How does a binder grip a surface that mixes greasy and charged chemistry? The target here is an AsnC-like helix-turn-helix protein from Defluviimonas, possibly a single domain of it, and the site spans a helix and neighboring strands. Aromatic rings and small hydrophobic side chains sit beside acidic groups, which are costly to take out of water without a partner. The binder is a nanobody, and both chains are numbered sequentially, without an antibody numbering scheme.

Target sequence: MRCVFVQFRCHPGQTYGVADAIYDREVVSELYSTSGEYDLMAKVYVPEDADVGHWLNEKLFDIPGISRTLTTMTFRAF

Starting nanobody: QVKLQQSGGGLVQPGGSLRLSCAASESLDNPIRAGWYRQAPGNQRELVATIRNDGEIDYADSVKGRFTISRDNAKNTVYLQMNNLEPGDTAVYYCNLRIFSDEGAIGSYWGQGTQVTVSS

Co-folded model of the target and the binder:
Amino acid sequence: MRCVFVQFRCHPGQTYGVADAIYDREVVSELYSTSGEYDLMAKVYVPEDADVGHWLNEKLFDIPGISRTLTTMTFRAF
Amino acid sequence: QVKLQQSGGGLVQPGGSLRLSCAASESLDNPIRAGWYRQAPGNQRELVATIRNDGEIDYADSVKGRFTISRDNAKNTVYLQMNNLEPGDTAVYYCNLRIFSDEGAIGSYWGQGTQVTVSS
Repeated sequence: MRCVFVQFRCHPGQTYGVADAIYDREVVSELYSTSGEYDLMAKVYVPEDADVGHWLNEKLFDIPGISRTLTTMTFRAF
Repeated sequence: QVKLQQSGGGLVQPGGSLRLSCAASESLDNPIRAGWYRQAPGNQRELVATIRNDGEIDYADSVKGRFTISRDNAKNTVYLQMNNLEPGDTAVYYCNLRIFSDEGAIGSYWGQGTQVTVSS
């Protein structure tokens, strides 16, 4: 499993609905409300043999209400 | 840490009414969704009713027109008004709250369960 972080920017008034849908997908280990350019941050474990972009599109990015995402790949935890 | 305290269950005759309450230990200013679920012996836990942050409400088909979910933010409490109760409504009822905690993390919290028994 590879650890990636995904930030979500949501359409105005839709953050709670997006968070609810993300949580129901049961693919994130942690989900946070955040301030700044993005509204949500998720910690996601992706299978080692999966294409990260394709996997996230199938599991998360079809949720209505998402306006922008940023995926941060990781190499090693300190 | 959000804690949920349930009350209001009991034994009633068919056609009777009960009101379940679920009080949260913390403010409901940032609830994502609140809901009621039930589990009868030998069955899976099933959804009864939900109310979302935007006020959208959903009911299981088996309870539509008889049950009403509501929320009182001033009391940090979610209610389930159950009217016209039937023996098939006999179950342990659980409230569930999905919320961003004070630390910002999403969490899903369950009440302790309240027995509802409908028998002649």

The structures and the direction of every binding change come from computation, with no measurement to confirm them.

In the starting model, the binder's CDR1 and CDR2 meet the target's helix around Tyr16 and Asp20. CDR3 reaches both the helix and a strand, forming backbone hydrogen bonds with target Leu31 and Ser33. Each candidate is built from, and compared with, the best design so far, called the baseline.

## Candidate 1: CDR1 and CDR3 together

Asp29Tyr/Arg98Gly/Phe100Asp scores below the baseline. Binder Asp29 only grazes target Tyr16, but Arg98 forms salt bridges with target Asp20 and Asp24, and Phe100 rests against Tyr16, Ala19, Ser33 and Leu40. The variant cannot be placed reliably. Removing a positive charge and bringing a carboxylate to a largely nonpolar patch could both hurt, though their effects cannot be separated.

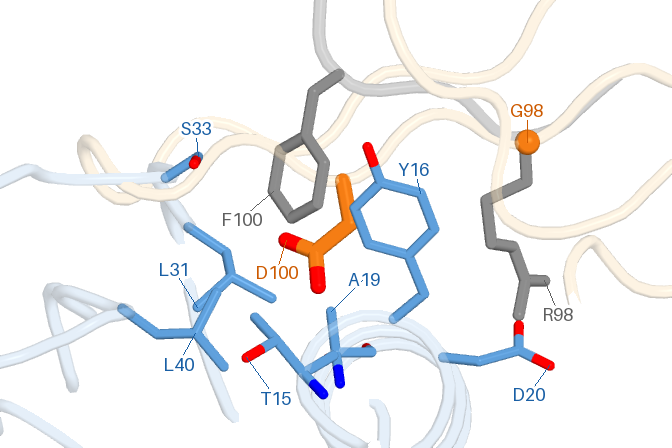
Phe100Asp and Arg98Gly laid onto the earlier pose near target Tyr16, Asp20 and Leu40, with old side chains gray, new ones orange and target residues blue. In every panel, a dashed line is a polar contact in that particular model; the text follows the consensus of the predictions, so the two can differ.

## Candidate 2: a hydroxyl at 100

Phe100Tyr underperforms in silico. The replacement adds just one hydroxyl to the binder's ring, yet the model no longer settles on a trustworthy pose. The patch around target Ala19 and Leu40 may offer neither room nor a partner for a polar tip.

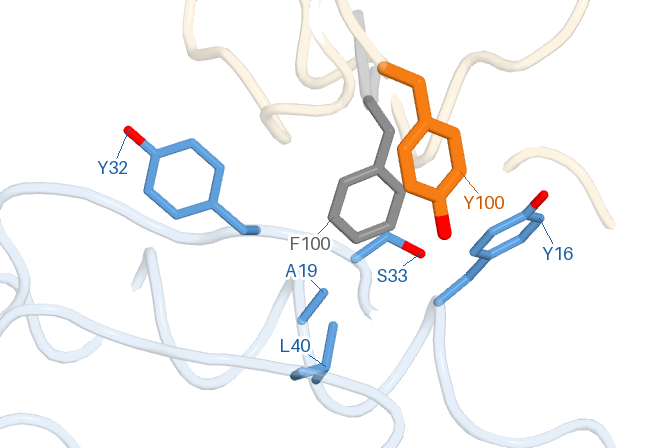
Phe100Tyr with target Tyr16, Ala19, Tyr32, Ser33 and Leu40.

## Candidate 3: a charge at 100

Phe100Arg is disfavored by the calculation, and the binding pose is again uncertain. Although the target has acidic residues nearby, the phenylalanine touches none of them. This spot seems to prefer a nonpolar ring to a flexible, charged chain.

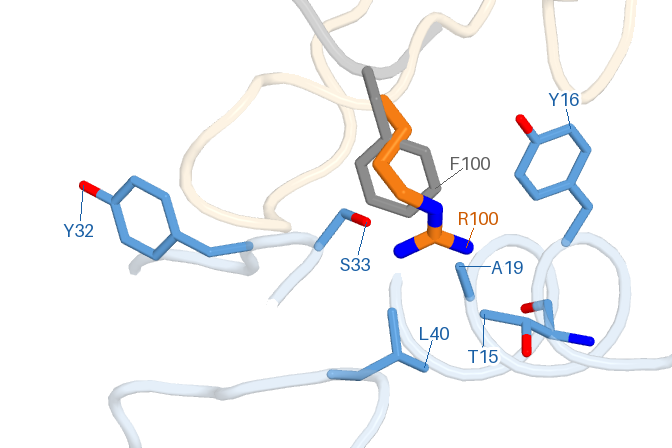
Phe100Arg laid onto the earlier pose, near target Tyr16, Ala19 and Leu40.

## Candidate 4: a ring in CDR2

Asn53Tyr is predicted to boost binding and becomes the baseline. The asparagine touches only target Tyr16, whereas the tyrosine lies against Tyr16 and Gly17 and hydrogen-bonds to the Gly17 backbone. Glycine leaves the helix backbone accessible, which plausibly suits a flat ring with a polar end. Binder Arg33 gives up its packing against target Asp20 along the way.

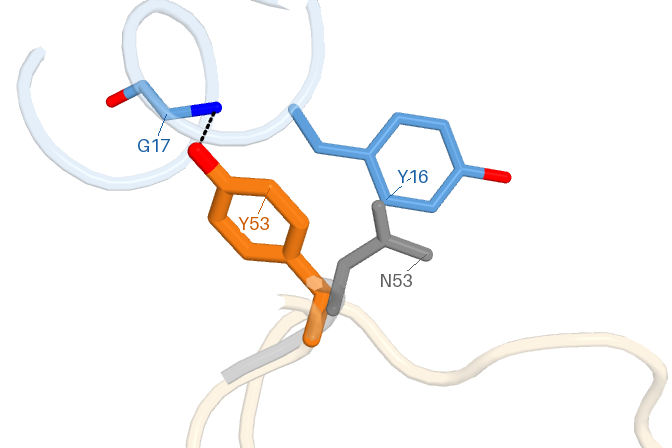
Asn53Tyr beside target Tyr16 and Gly17.

## Candidate 5: the CDR1 proline

Pro31Leu outperforms the baseline in silico and is carried forward. The proline has no consistent target contact, and the leucine merely brushes Tyr16. Next door, binder Asn30 trades packing on Tyr16 for a hydrogen bond to it. The benefit may be indirect, since removing proline frees the loop's backbone.

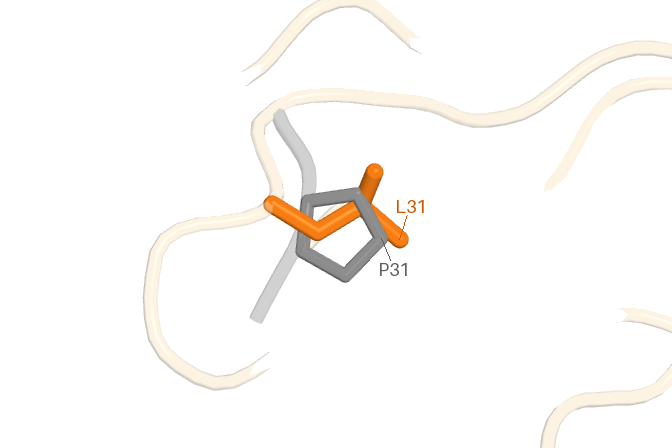
Pro31Leu, with no target residue close enough to draw.

## Candidate 6: an isomer at 106

Ile106Leu scores above the baseline and is kept. Both CDR3 residues nestle against target Ala19, Tyr23 and Leu31 and pair with the Leu31 backbone, so the contacts do not explain the gain. Moving the branch one carbon outward may improve the fit.

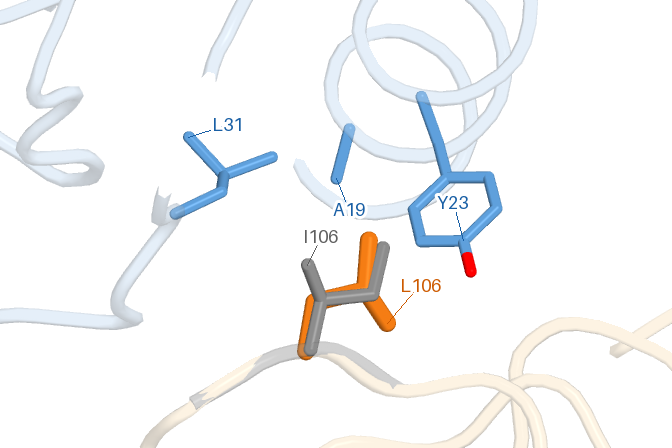
Ile106Leu among target Ala19, Tyr23 and Leu31.

## Candidate 7: a replacement in each loop

Asn30Thr/Tyr53Arg/Phe100Thr scores far below the baseline. It alters the binder residue that hydrogen-bonds to target Tyr16, the ring over Gly17, and the ring that by now also touches Tyr32. No dependable pose emerges. Losing both aromatic groups is a likely cause, but this candidate cannot apportion the damage.

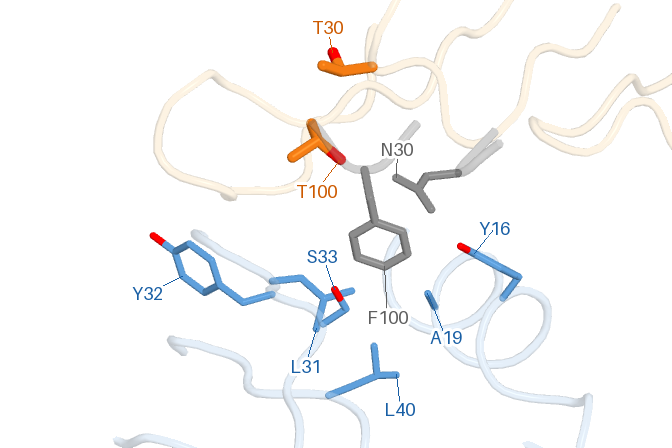
Phe100Thr and Asn30Thr, with target residues including Tyr16, Ala19 and Leu40.

## Candidate 8: threonine at 30

Asn30Thr alone scores level with the baseline and is not adopted. The hydrogen bond to target Tyr16 gives way to a glancing contact, so that bond appears dispensable. This points to the other two replacements as the trouble in candidate 7.

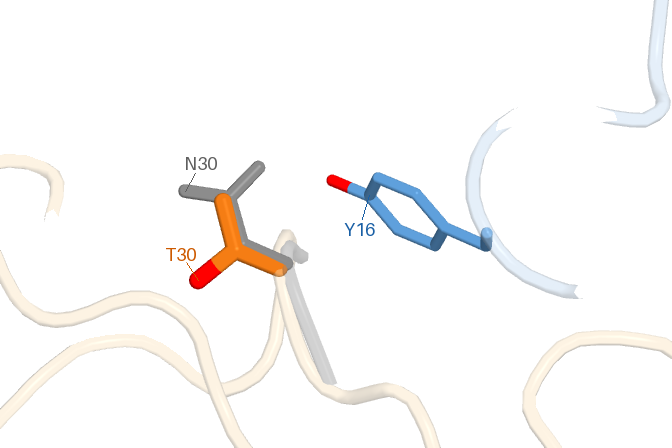
Asn30Thr next to target Tyr16.

## Candidate 9: glycine and two basic residues

Asn30Gly/Arg33Lys/Ala105Arg is favored by the calculation, and all three replacements join the baseline. In CDR1, Gly30 loses the hydrogen bond to target Tyr16, while Lys33 preserves the salt bridge with Asp20. The binder's Asp29 backbone now hydrogen-bonds to Tyr16, and Ile32 reaches Ala19.

In CDR3, Arg105 retains alanine's contact with target Tyr32 and extends to Glu30. A long, positive side chain is a reasonable match for that aromatic and acidic pair, although no salt bridge is modelled. The credit belongs to the set.

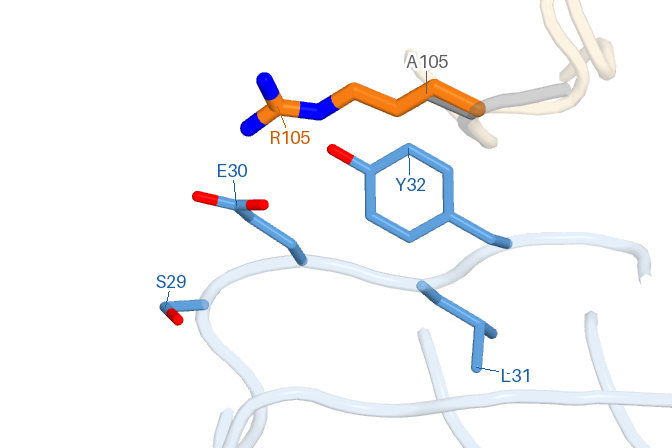
Ala105Arg alongside target Ser29, Glu30, Leu31 and Tyr32.

## Candidate 10: serine at 29

Asp29Ser leaves predicted binding about the same, so aspartate stays. Both residues hydrogen-bond to target Tyr16 through their backbone, which probably explains why the side chain matters little.

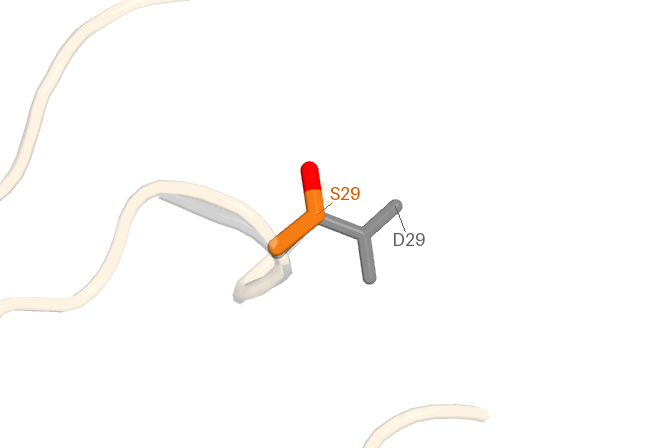
Asp29Ser, with no target residue near enough to show.

## Candidate 11: a ring at 106

Leu106Phe is predicted to diminish binding. Phenylalanine keeps the contacts with target Tyr23 and Leu31, including the backbone pairing, but loses Ala19, as does binder Ile32. A rigid ring may be too bulky to sit as deeply as leucine.

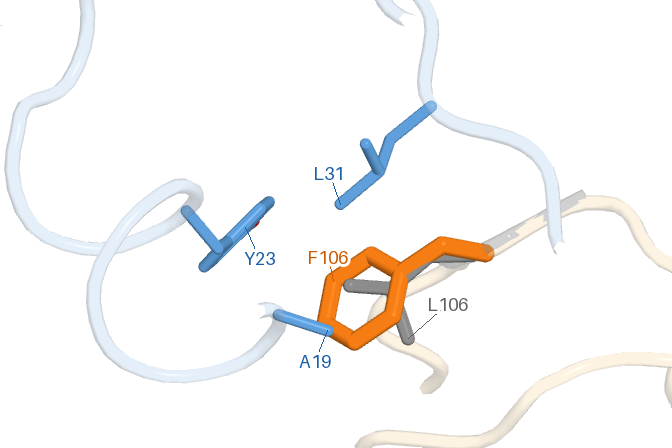
Leu106Phe with target Ala19, Tyr23 and Leu31.

## Candidate 12: an amide at 107

Gly107Asn makes no clear difference to the calculation and is set aside. Like the glycine, the new CDR3 asparagine only skims target Tyr23, and its amide finds no steady partner on the target.

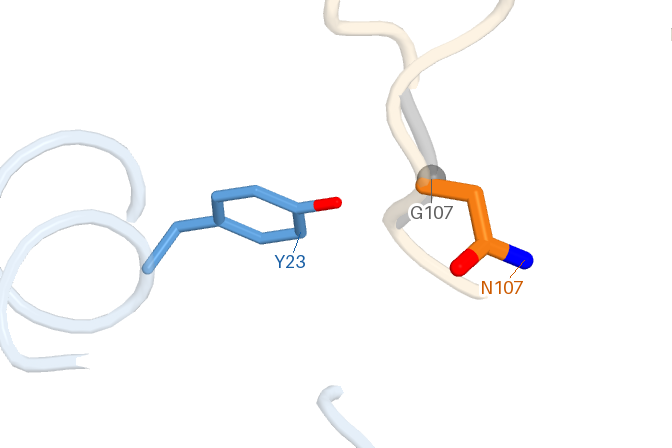
Gly107Asn near target Tyr23.

## Candidate 13: a methyl at 107

Gly107Ala also scores on a par with the baseline, which keeps its glycine. Contact with target Tyr23 remains marginal, suggesting that this position tolerates a modest side chain without profiting from it.

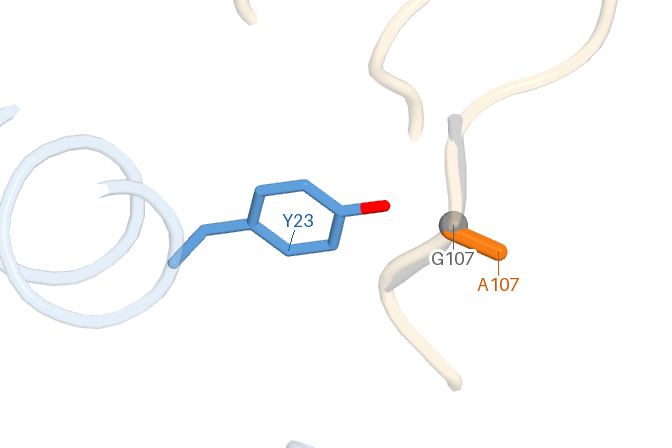
Gly107Ala near target Tyr23.

## Candidate 14: moving the arginines

Lys33Arg/Arg105Ala/Gly107Arg underperforms the baseline in silico. Binder residue 33 still forms its salt bridge with target Asp20, but Ala105 cannot reach Glu30, and Arg107 hardly engages Tyr23. Elsewhere, the binder loses the Asp29 hydrogen bond to Tyr16, the Ile32 contact with Ala19 and the Phe100 contact with Leu40. The result fits a benefit from Lys33 or Arg105, though the arginine at 107 could itself be responsible.

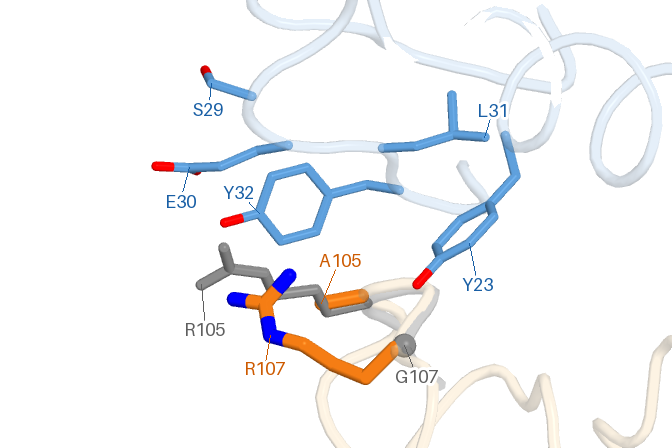
Arg105Ala and Gly107Arg, with target Tyr23, Glu30 and Tyr32.

## Candidate 15: one carbon fewer at 32

Ile32Val is roughly neutral in silico, and isoleucine remains. The shorter CDR1 side chain still covers target Tyr16 and Asp20 but falls short of Ala19. That contact seems to count for little, so its loss alone is unlikely to explain candidates 11 and 14.

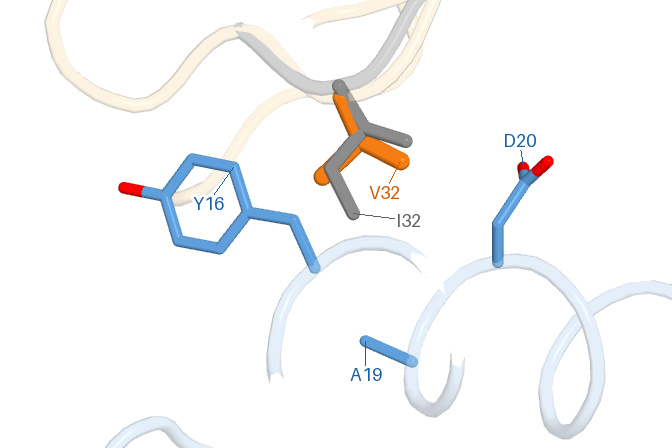
Ile32Val against target Tyr16, Ala19 and Asp20.

## Candidate 16: positions 30, 100 and 106

Gly30Arg/Phe100Met/Leu106Ile is strongly disfavored by the calculation. Binder Arg30 adds no real contact. Met100 holds on to target Tyr16 and Ser33 but lets go of Ala19, Tyr32 and Leu40. Ile106 also loses Ala19, despite gaining a contact with Ser33 and a hydrogen bond from its backbone to Tyr23. The binder's Asp29 and Tyr53 hydrogen bonds disappear too. Poorer filling of the nonpolar patch is a plausible cause, but no single replacement can be blamed.

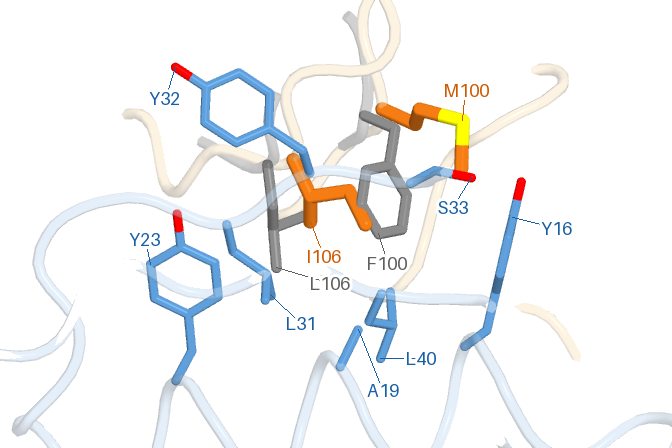
Leu106Ile and Phe100Met, with target residues including Tyr16, Ala19, Tyr23 and Leu40.

## What the target asks for

The best design is candidate 9, carrying Asn30Gly/Pro31Leu/Arg33Lys/Asn53Tyr/Ala105Arg/Ile106Leu. It scores far above the starting nanobody, and its interface is modelled with confidence.

Final sequence: QVKLQQSGGGLVQPGGSLRLSCAASESLDGLIKAGWYRQAPGNQRELVATIRYDGEIDYADSVKGRFTISRDNAKNTVYLQMNNLEPGDTAVYYCNLRIFSDEGRLGSYWGQGTQVTVSS

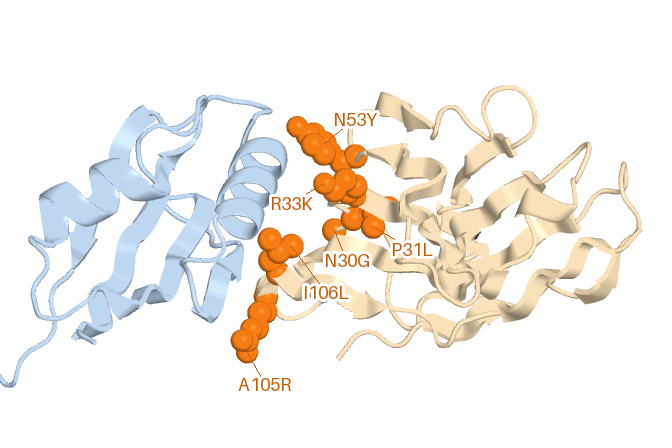
The final complex, with the target pale blue, the binder pale orange and side chains that differ from the start as orange spheres.

The predictions favor a closely fitted hydrophobic center in CDR3: phenylalanine at 100 against target Tyr16, Ala19 and Leu40, and leucine at 106 against Ala19, Tyr23 and Leu31. Binder residues 104 and 106 secure the loop to the target strand through their backbones, and a CDR2 tyrosine at 53 covers target Tyr16 and Gly17.

Around this center, the favored design meets acids with bases: binder Lys33 with target Asp20, Arg98 with Asp20 and Asp24, and Arg105 near Glu30, though none is tested alone. In CDR1, leucine is preferred to proline at 31, and either isoleucine or valine serves at 32. Positions 29, 30 and 107 accept the small or polar replacements tried singly.

The calculations argue against a polar or charged group at 100 and a bulky ring at 106. Every candidate that gives up Phe100 scores lower, making it the residue with the strongest case for being left alone.